The binding site on this acyl-CoA thioester hydrolase from Actinomycetes posed a problem of mixed chemistry. Its helices displayed aromatic rings among polar and charged side chains, while the adjoining strands offered aliphatic groups and backbone hydrogen-bonding partners. Any binder covering such a surface must bury nonpolar area while compensating the polar groups it strips of water.

The target sequence was: MSDQFSVRVSVRGYEIDGNGHVSSAVLMQYGQHSRWEALQAAGIDYDVLTARRVGPVSLEETIRYRHEVLAGDELDVTCSYHWGEGHTFRIEQELRRIDGILLAEIANIGGVLDLNSRRLVPDPASYWRQAAARPDVIGL

The starting nanobody (VHH) was: QLQLVESGGGLVQAGGSLRLSCTASGSTDQMGWFRQGPGKEREFVAYIFVLVGITYYADSVKGRFTISRDNAKNTLYLQMNSLKSEDTAVYYCAANTSPFSFLDVWGKGTRVTVSS

Here is the predicted structure of the unmutated complex.
């Protein structure tokens, strides 16, 4: 449908809590991985973040489960940035099995933390546009 | 408060190997290795998402360094093979303690010197 950023993940038999299910914490780390890959694809890597002394942070995360996720599943984890006004932005993510079945959705409210002042950067969209070689990857 | 303690640094000849360790005093979300060579800026080496085991490497160390974690021991490792003089640096362990933080805890570092 669209040129949406995504990463491919294979669900392994990772350590799960006592229920024998793939935990929400694991699914959220797949989300973090996709968000991180999107930043790197936009040209905002660890060296850029370290030199500028800023870091992406999550302020709110919501996960909605649609189907059971099993070891051996192959997923595409999408990452769509939605920029508004102020110090925060939304990131919407789908965890979709390669046969097209939607397994989970993650809604994230994010910010850019200034590591010196410990305050959010006031205009993160403007900030990332200046830092990124490929700002279109993160919707800028 | 989370503490990170590195060990395993030392003097090694070029072409040699070392394994660095970093023990965390509590839970971590993501962990990584960074280094600072003489007169250089701190640079990224390797990173791991603790639960899913997904790893990242700087181009300069791909194929030579391996990051891994023993979750039962709360210990991060960096296996460094085929060491070069350019790998001489203080190596730092760093961690995100939660999704609401970014590289918020750092160890004091362990020195690696590669002699030719």
């Amino acid at each position: 449908m669209s040129d949406q950023f995504s990463v491919r993940v294979s669900v392994r038999g990772y350590e799960i809590d006592g229920n024998g299910h793939v935990s929400s914490a694991v699914l959220m780390q797949y989300g973090q991985h996709s968000r991180w890959e999107a930043l790197q694809a936009a040209g905002i890597d660890y060296d850029v973040l370290t030199a500028r002394r800023v870091g992406p942070v999550s302020l709110e995360e919501t996960i909605r489960y649609r189907h059971e996720v099993l070891a051996g599943d192959e997923l595409d984890v999408t990452c769509s940035y939605h920029w508004g006004e102020g110090h925060t932005f939304r990131i919407e993510q789908e965890l979709r099995r390669i046969d097209g079945i939607l397994l989970a959705e993650i809604a994230n409210i994010g910010g850019v933390l200034d590591l010196n002042s410990r305050r959010l950067v006031p205009d993160p969209a403007s900030y990332w546009r200046q830092a990124a070689a490929r700002p279109d990857v993160i919707g800028l | 408060q989370l503490q990170l303690v590195e060990s395993g640094g030392g003097l090694v000849q070029a072409g040699g190997s070392l394994r660095l360790s970093c023990t965390a005093s509590g839970s971590t979300d993501q962990m990584g290795w960074f280094r600072q060579g003489p007169g250089k800026e701190r640079e990224f080496v390797a990173y791991i998402f603790v639960l899913v085991g997904i790893t990242y490497y700087a181009d300069s160390v791909k194929g030579r360094f391996t990051i891994s974690r023993d979750n039962a021991k709360n210990t991060l490792y960096l296996q460094m093979n085929s060491l070069k003089s350019e790998d001489t640096a203080v190596y730092y362990c760093a961690a995100n303690t939660s999704p609401f933080s970014f590289l918020d805890v750092w160890g004091k570092g362990t020195r690696v010197t590669v002699s030719s």

All structures and binding outcomes were computational estimates, and none was measured. A script chose the swaps, and each mutant was built on and compared with the best design so far, called the template. Numbering runs sequentially along each chain and follows no antibody scheme. Target residues are labelled as such, and all others belong to the nanobody.

## Mutant 1

Phe49→Leu, Phe100→His and Ser101→Val together left predicted binding about the same. Leu49 preserved the packing against target Gln32 and His33 and added target Gln29. His100 lost target Leu59 but formed a backbone hydrogen bond with target Ser58, while Val101, like the serine, only grazed the surface. The starting design remained the template.

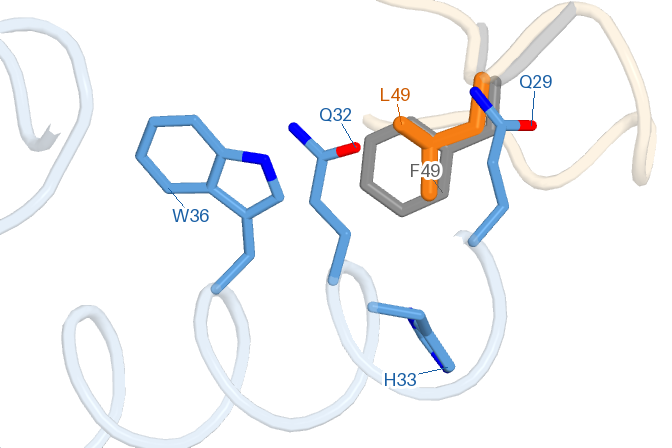
Phe49→Leu is shown with the old side chain in gray, the new one in orange, and target Gln29, Gln32, His33 and Trp36 in blue. Here and below, any dashes link polar atoms that lie close in one sampled model; the text follows the consensus of the predictions, so the two can differ.

## Mutant 2

Ile54→Thr was predicted to impair binding. Both side chains rested against target His33, but threonine is smaller and more polar and probably covered the ring less well. Asp29 also lost its hydrogen bonds to target Gln29. Ile54 was retained.

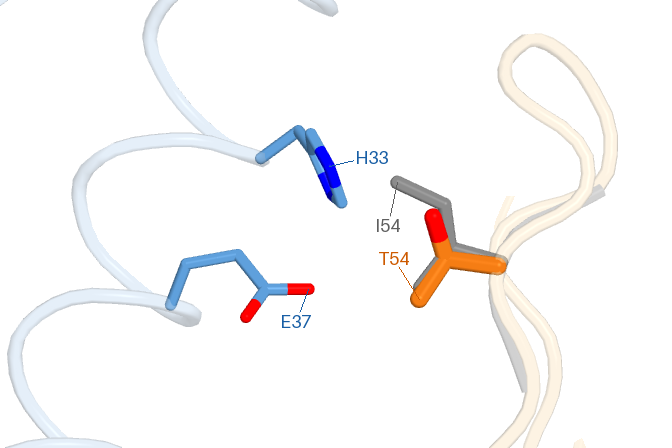
Ile54→Thr is shown near target His33 and Glu37, with the old binder laid onto the new pose.

## Mutant 3

The mutant carrying Asp29→Phe, Tyr47→Phe and Phe49→Leu came out far behind in the prediction. Phe29 could not reproduce the aspartate's side-chain hydrogen bonds to target Gln29 and Gln32, and Phe47 largely withdrew from target Tyr46. Because Leu49 kept its packing and had been tolerated in mutant 1, the other two swaps were the likelier causes.

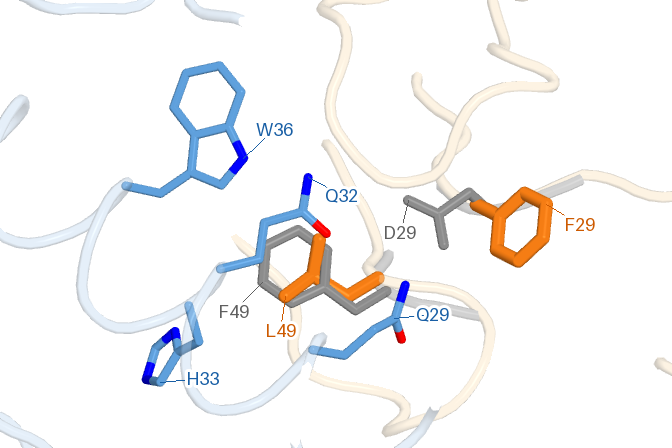
Phe49→Leu and Asp29→Phe are drawn with target Gln29, Gln32, His33 and Trp36.

## Mutant 4

Asp29→Gln with Pro99→Ser made little difference to predicted binding, and neither was adopted. The new glutamine lacked the aspartate's side-chain hydrogen bonds but kept the backbone bond to target Gln29, suggesting that the former were dispensable. Ser99 maintained the pairing with target Ser58, which used only main-chain atoms.

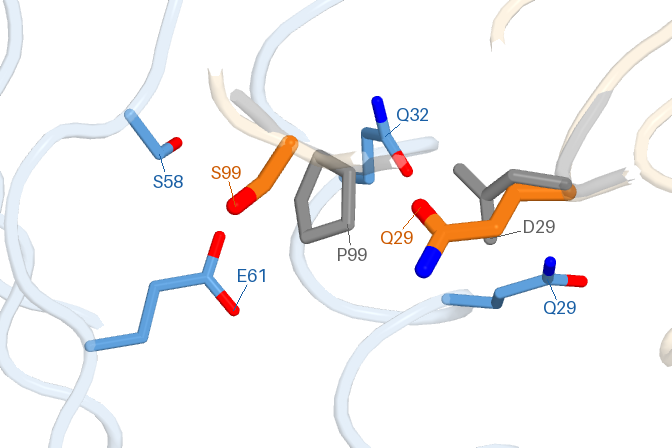
Pro99→Ser and Asp29→Gln appear with target Gln29, Gln32, Ser58 and Glu61.

## Mutant 5

Phe100→Met and Ser101→Gln were jointly predicted to improve binding. Ser101 had only brushed target Val57, whereas the longer glutamine hydrogen-bonded to target Arg118, as did the backbones of Phe102 and Leu103. Met100 stayed against target Leu59 but left target Ser58. The new polar network plausibly helped, although neither swap was tested alone. This mutant became the template.

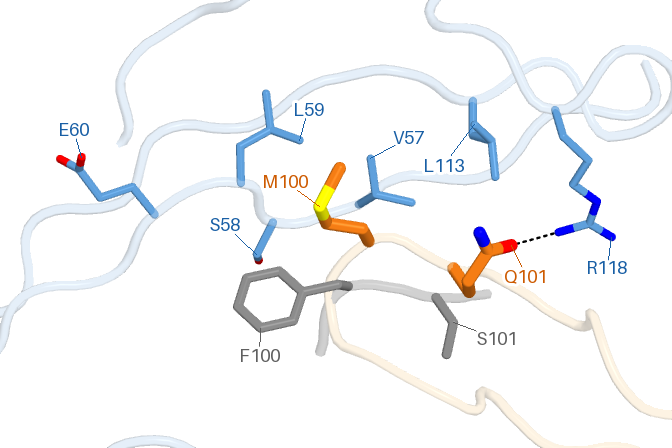
Phe100→Met and Ser101→Gln are shown with target Val57, Ser58, Leu59 and Arg118.

## Mutant 6

Combining Val52→Leu, Gln101→Tyr and Leu103→Tyr was predicted to diminish binding severely. In the template, Val52 had nestled against target Val26, Gln29 and Tyr30, and the other two residues had bonded to target Arg118. All three replacements were bulkier, so crowding was possible, but the mutant could not be placed reliably on the target and the cause remained unresolved.

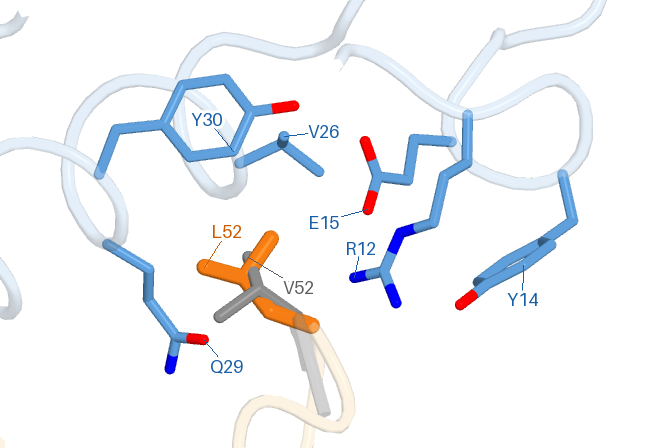
Val52→Leu is shown with target Tyr14, Val26, Gln29 and Tyr30.

## Mutant 7

With Gln30→Leu, Val52→Met and Pro99→Asn, the design fell far behind the template in the prediction. Leu30 could not keep the hydrogen bond to target Gln32, and Met52 exchanged contact with target Val26 for target His33. Asn99 held its backbone pairing, yet Gln101 and Phe102 lost their bonds to target Arg118. The losses were too dispersed to assign to one swap.

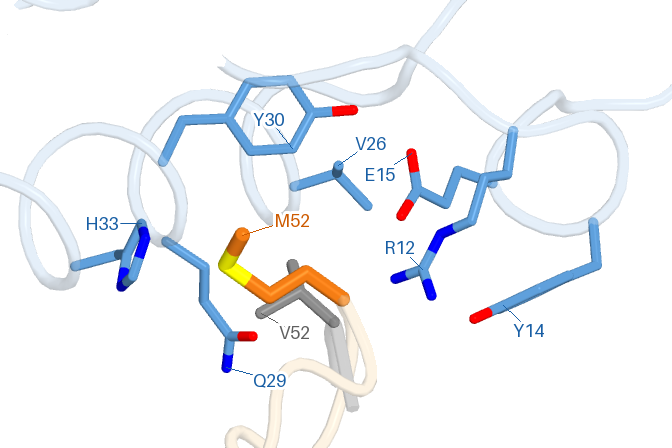
Val52→Met is drawn among target Val26, Gln29, Tyr30 and His33.

## Mutant 8

Leu103→Asp alone was predicted to impair binding greatly. Leu103 had bonded to target Arg118 through its backbone, and the mutant yielded no dependable pose to compare. An acid might seem a natural partner for arginine, but the result suggested that leucine's nonpolar bulk supported the binding loop, or that a charge was costly there.

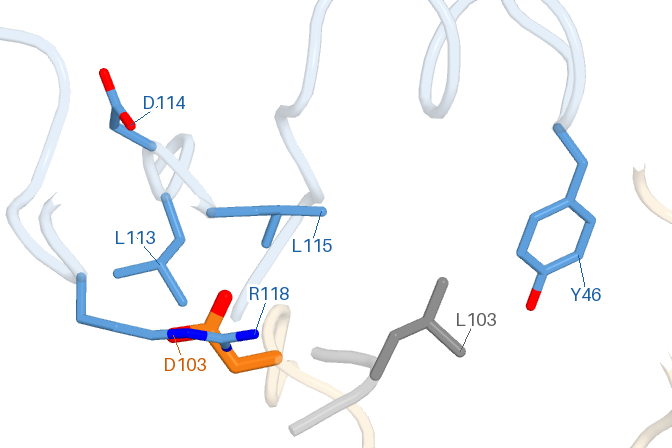
Leu103→Asp is laid onto the earlier design's pose beside target Tyr46, Asp114, Leu115 and Arg118.

## Mutant 9

Predicted binding diminished with Val50→Gln and Val52→Leu. Position 50 hardly met the target in either form. Leu52 lost the valine's packing on target Val26, and its backbone bonded to target Arg12 in place of target Tyr14. Leucine branches farther from the backbone than valine and may have fitted less well, though Gln50 could also have contributed.

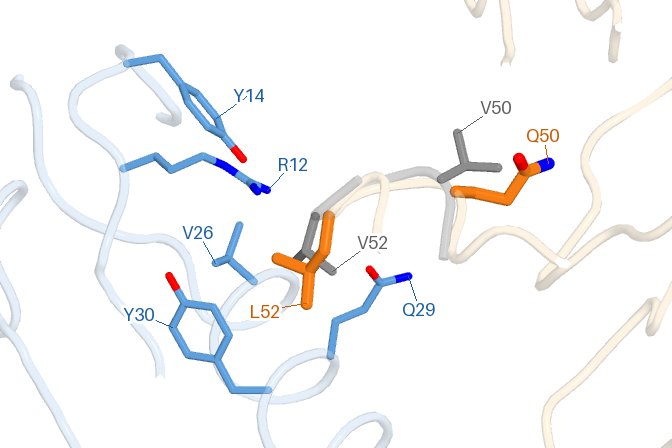
Val52→Leu and Val50→Gln appear with target Arg12, Tyr14, Val26, Gln29 and Tyr30.

## Mutant 10

Val52→Ile came out level with the template in the prediction and was not adopted. Ile52 kept the packing on target Val26, Gln29 and Tyr30 and added target Glu15. Its backbone also switched to target Arg12, so that switch seemed harmless in itself. Isoleucine shares valine's β-branch, which may explain why it preserved a contact that leucine and methionine had lost.

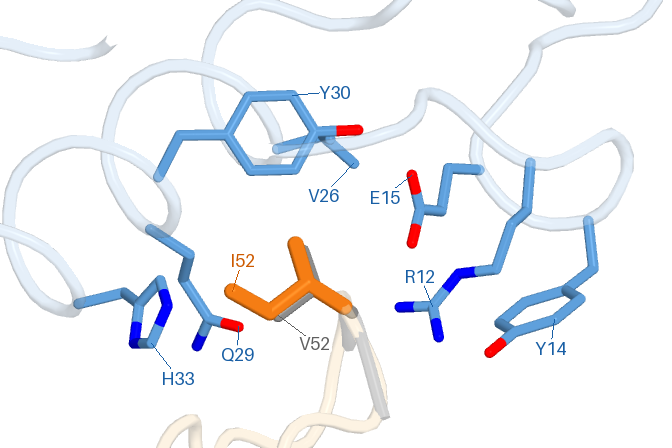
Val52→Ile is shown with target Arg12, Glu15, Val26, Gln29 and Tyr30.

## Mutant 11

Pro99→Gly was predicted to boost binding. The backbone bond to target Ser58 persisted, while Met100 gained packing on target Val57 and Leu113, and Gln101 gained a hydrogen bond to target Arg35. Removing proline's rigid ring probably let the loop settle more closely. This apparently outweighed the loss of hydrogen bonds from Gln30 to target Gln32 and from Tyr56 to target His33 and Glu37. Gly99 entered the template.

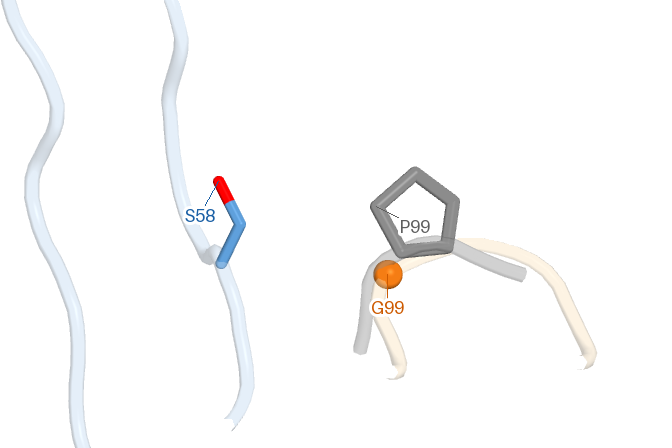
Pro99→Gly is shown beside target Ser58.

## Mutant 12

Gln30→Ala, Val52→Ile and Gln101→Lys together came out behind in the prediction. Gln101 had hydrogen-bonded to target Arg35 and lain along target Pro56, Val57 and Ser58. Lysine made no lasting contact, perhaps because the arginine repelled it, and the backbone pairing of Gly99 also disappeared. Since Gln30 had been peripheral and Ile52 neutral earlier, Lys101 was the leading suspect.

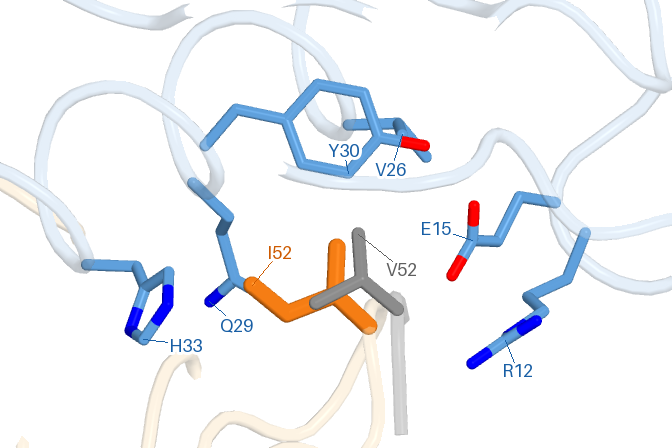
Val52→Ile is drawn with target Glu15, Val26, Gln29 and Tyr30.

## Mutant 13

The prediction was essentially unchanged by Tyr47→Glu and Tyr56→Thr, so the template stood. Glu47 retained both the packing and the hydrogen bond with target Trp36, and replaced packing on target Tyr46 with a hydrogen bond. Thr56 was as marginal to the interface as the tyrosine had become. Neither ring appeared essential in this setting.

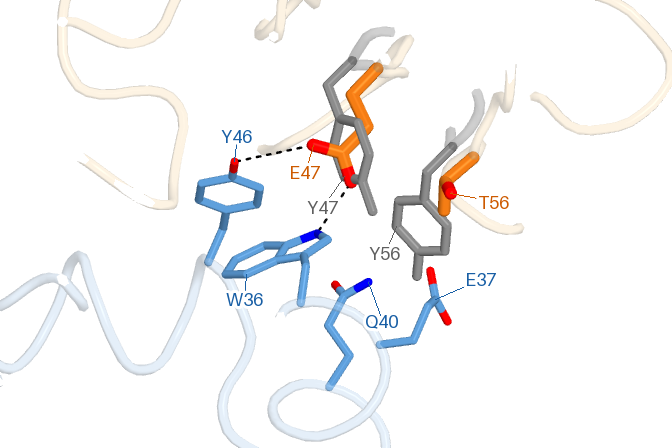
Tyr47→Glu and Tyr56→Thr are shown with target Trp36, Glu37, Gln40 and Tyr46.

## Mutant 14

Met100→Asn was predicted to diminish binding sharply. Methionine had lain against target Val57 and Leu113, whereas the shorter, polar asparagine only skimmed the strand, and Gln101 also lost contact with target Val57. Tyr56 regained its hydrogen bonds without rescuing the design. This single swap implied that covering the aliphatic patch mattered considerably.

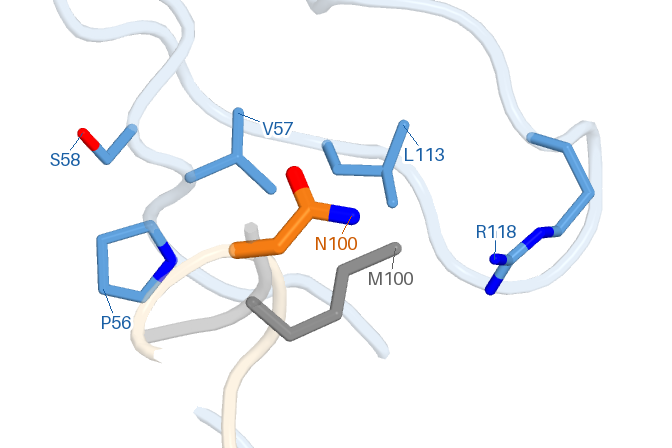
Met100→Asn appears with target Pro56, Val57, Ser58 and Leu113.

## Mutant 15

Phe49→Leu, Leu51→Trp and Ile54→Gly put the design far behind in the prediction. Leu49 moved from target Gln32 and His33 to target Gln29, and Gly54 had no side chain with which to cover target His33. Trp51 reached no more partners than leucine had. Uncovering the histidine was a plausible cause, consistent with mutant 2, although the tryptophan's bulk could not be excluded.

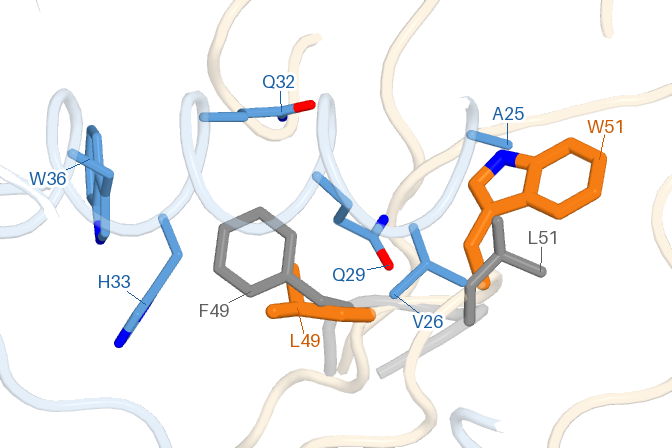
Leu51→Trp and Phe49→Leu are drawn with target Ala25, Gln29, Gln32 and His33.

## Mutant 16

Met100→Phe with Phe102→Val was predicted to impair binding markedly. Val102 still touched target Gly55 and Leu115 but lost the ring's reach to target Tyr46 and Pro56. Phe100 kept target Val57 but not target Leu113, and Gly99 and Gln101 lost hydrogen bonds to target Ser58 and Arg35, respectively. Either swap may have unseated the loop.

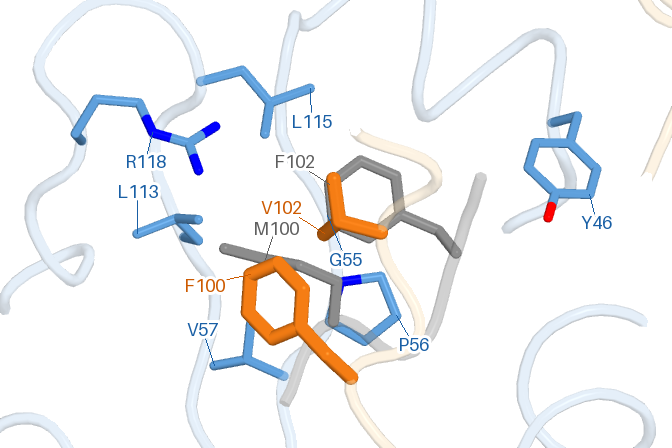
Phe102→Val and Met100→Phe are shown with target Tyr46, Pro56, Val57, Leu113 and Leu115.

## Mutant 17

The mutant carrying Gln30→Val, Val52→Ile and Tyr56→Arg came out ahead in the prediction. Two marginal positions became engaged: Val30 packed against target Trp36, and Arg56 formed a salt bridge with target Glu37 and a hydrogen bond with target Gln40. Tyr47 and Gln101 gained hydrogen bonds to target Gln40 and Trp36, respectively. Ile52 kept most of the valine's packing and had been neutral alone, so the other two swaps probably supplied the gain. All three entered the template.

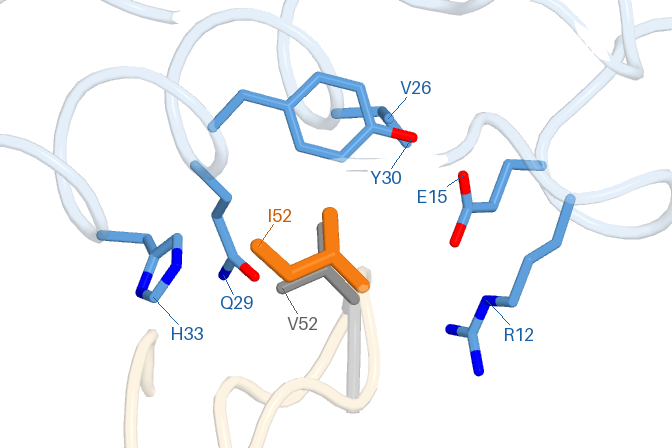
Val52→Ile appears among target Arg12, Val26, Gln29 and Tyr30.

## Mutant 18

Asp29→Ile and Val50→Lys were predicted to impair binding and were not kept. Ile29 packed against target Gln29 but lost both the backbone hydrogen bond to it and the contact with target Gln32. Lys50, like valine, scarcely reached the target. A nonpolar residue at position 29 may have suited these amides poorly, as in mutant 3, though neither mutant isolated that effect.

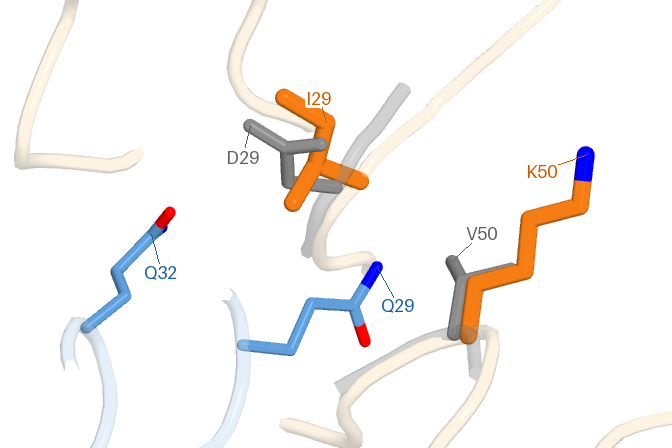
Asp29→Ile and Val50→Lys are shown with target Gln29 and Gln32.

## Final design and target preferences

Mutant 17 was the best design overall. It had a confidently modelled interface and came out far ahead of the starting nanobody in the prediction. It carried Gln30→Val, Val52→Ile, Tyr56→Arg, Pro99→Gly, Phe100→Met and Ser101→Gln.

Its sequence was: QLQLVESGGGLVQAGGSLRLSCTASGSTDVMGWFRQGPGKEREFVAYIFVLIGITRYADSVKGRFTISRDNAKNTLYLQMNSLKSEDTAVYYCAANTSGMQFLDVWGKGTRVTVSS

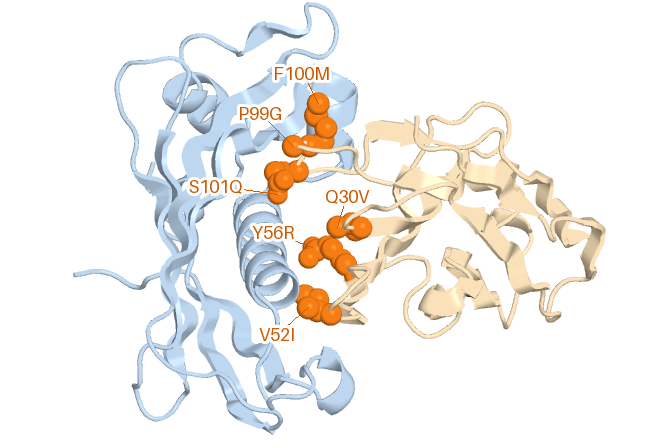
The whole final complex is shown with the target in pale blue, the binder in pale orange and the side chains that differ from the start as orange spheres.

Along the target's strands, the predictions favored a closely fitted loop at positions 99 to 103. This comprised a flexible glycine at 99 pairing with target Ser58, a long nonpolar side chain at 100 covering target Val57 and Leu113, and a neutral amide at 101 bonding to target Arg35 and Trp36. An aromatic ring at 102 spanned target Tyr46, Pro56 and Leu115, with leucine beside it at 103.

Along the helices, the predictions favored a β-branched aliphatic residue at 52 against target Val26 and Tyr30, backbone bonds from 29, 51 and 52 to target Gln29, and nonpolar cover for target His33 from 49 and 54. Valine at 30 against target Trp36 and arginine at 56 opposite target Glu37 were favored in combination.

The clearest swaps to avoid, each predicted to impair binding on its own, put short polar or acidic residues in place of nonpolar ones at 54, 100 and 103. Combined swaps argued less directly against nonpolar residues at 29, leucine or methionine at 52, lysine at 101 and a small side chain at 102.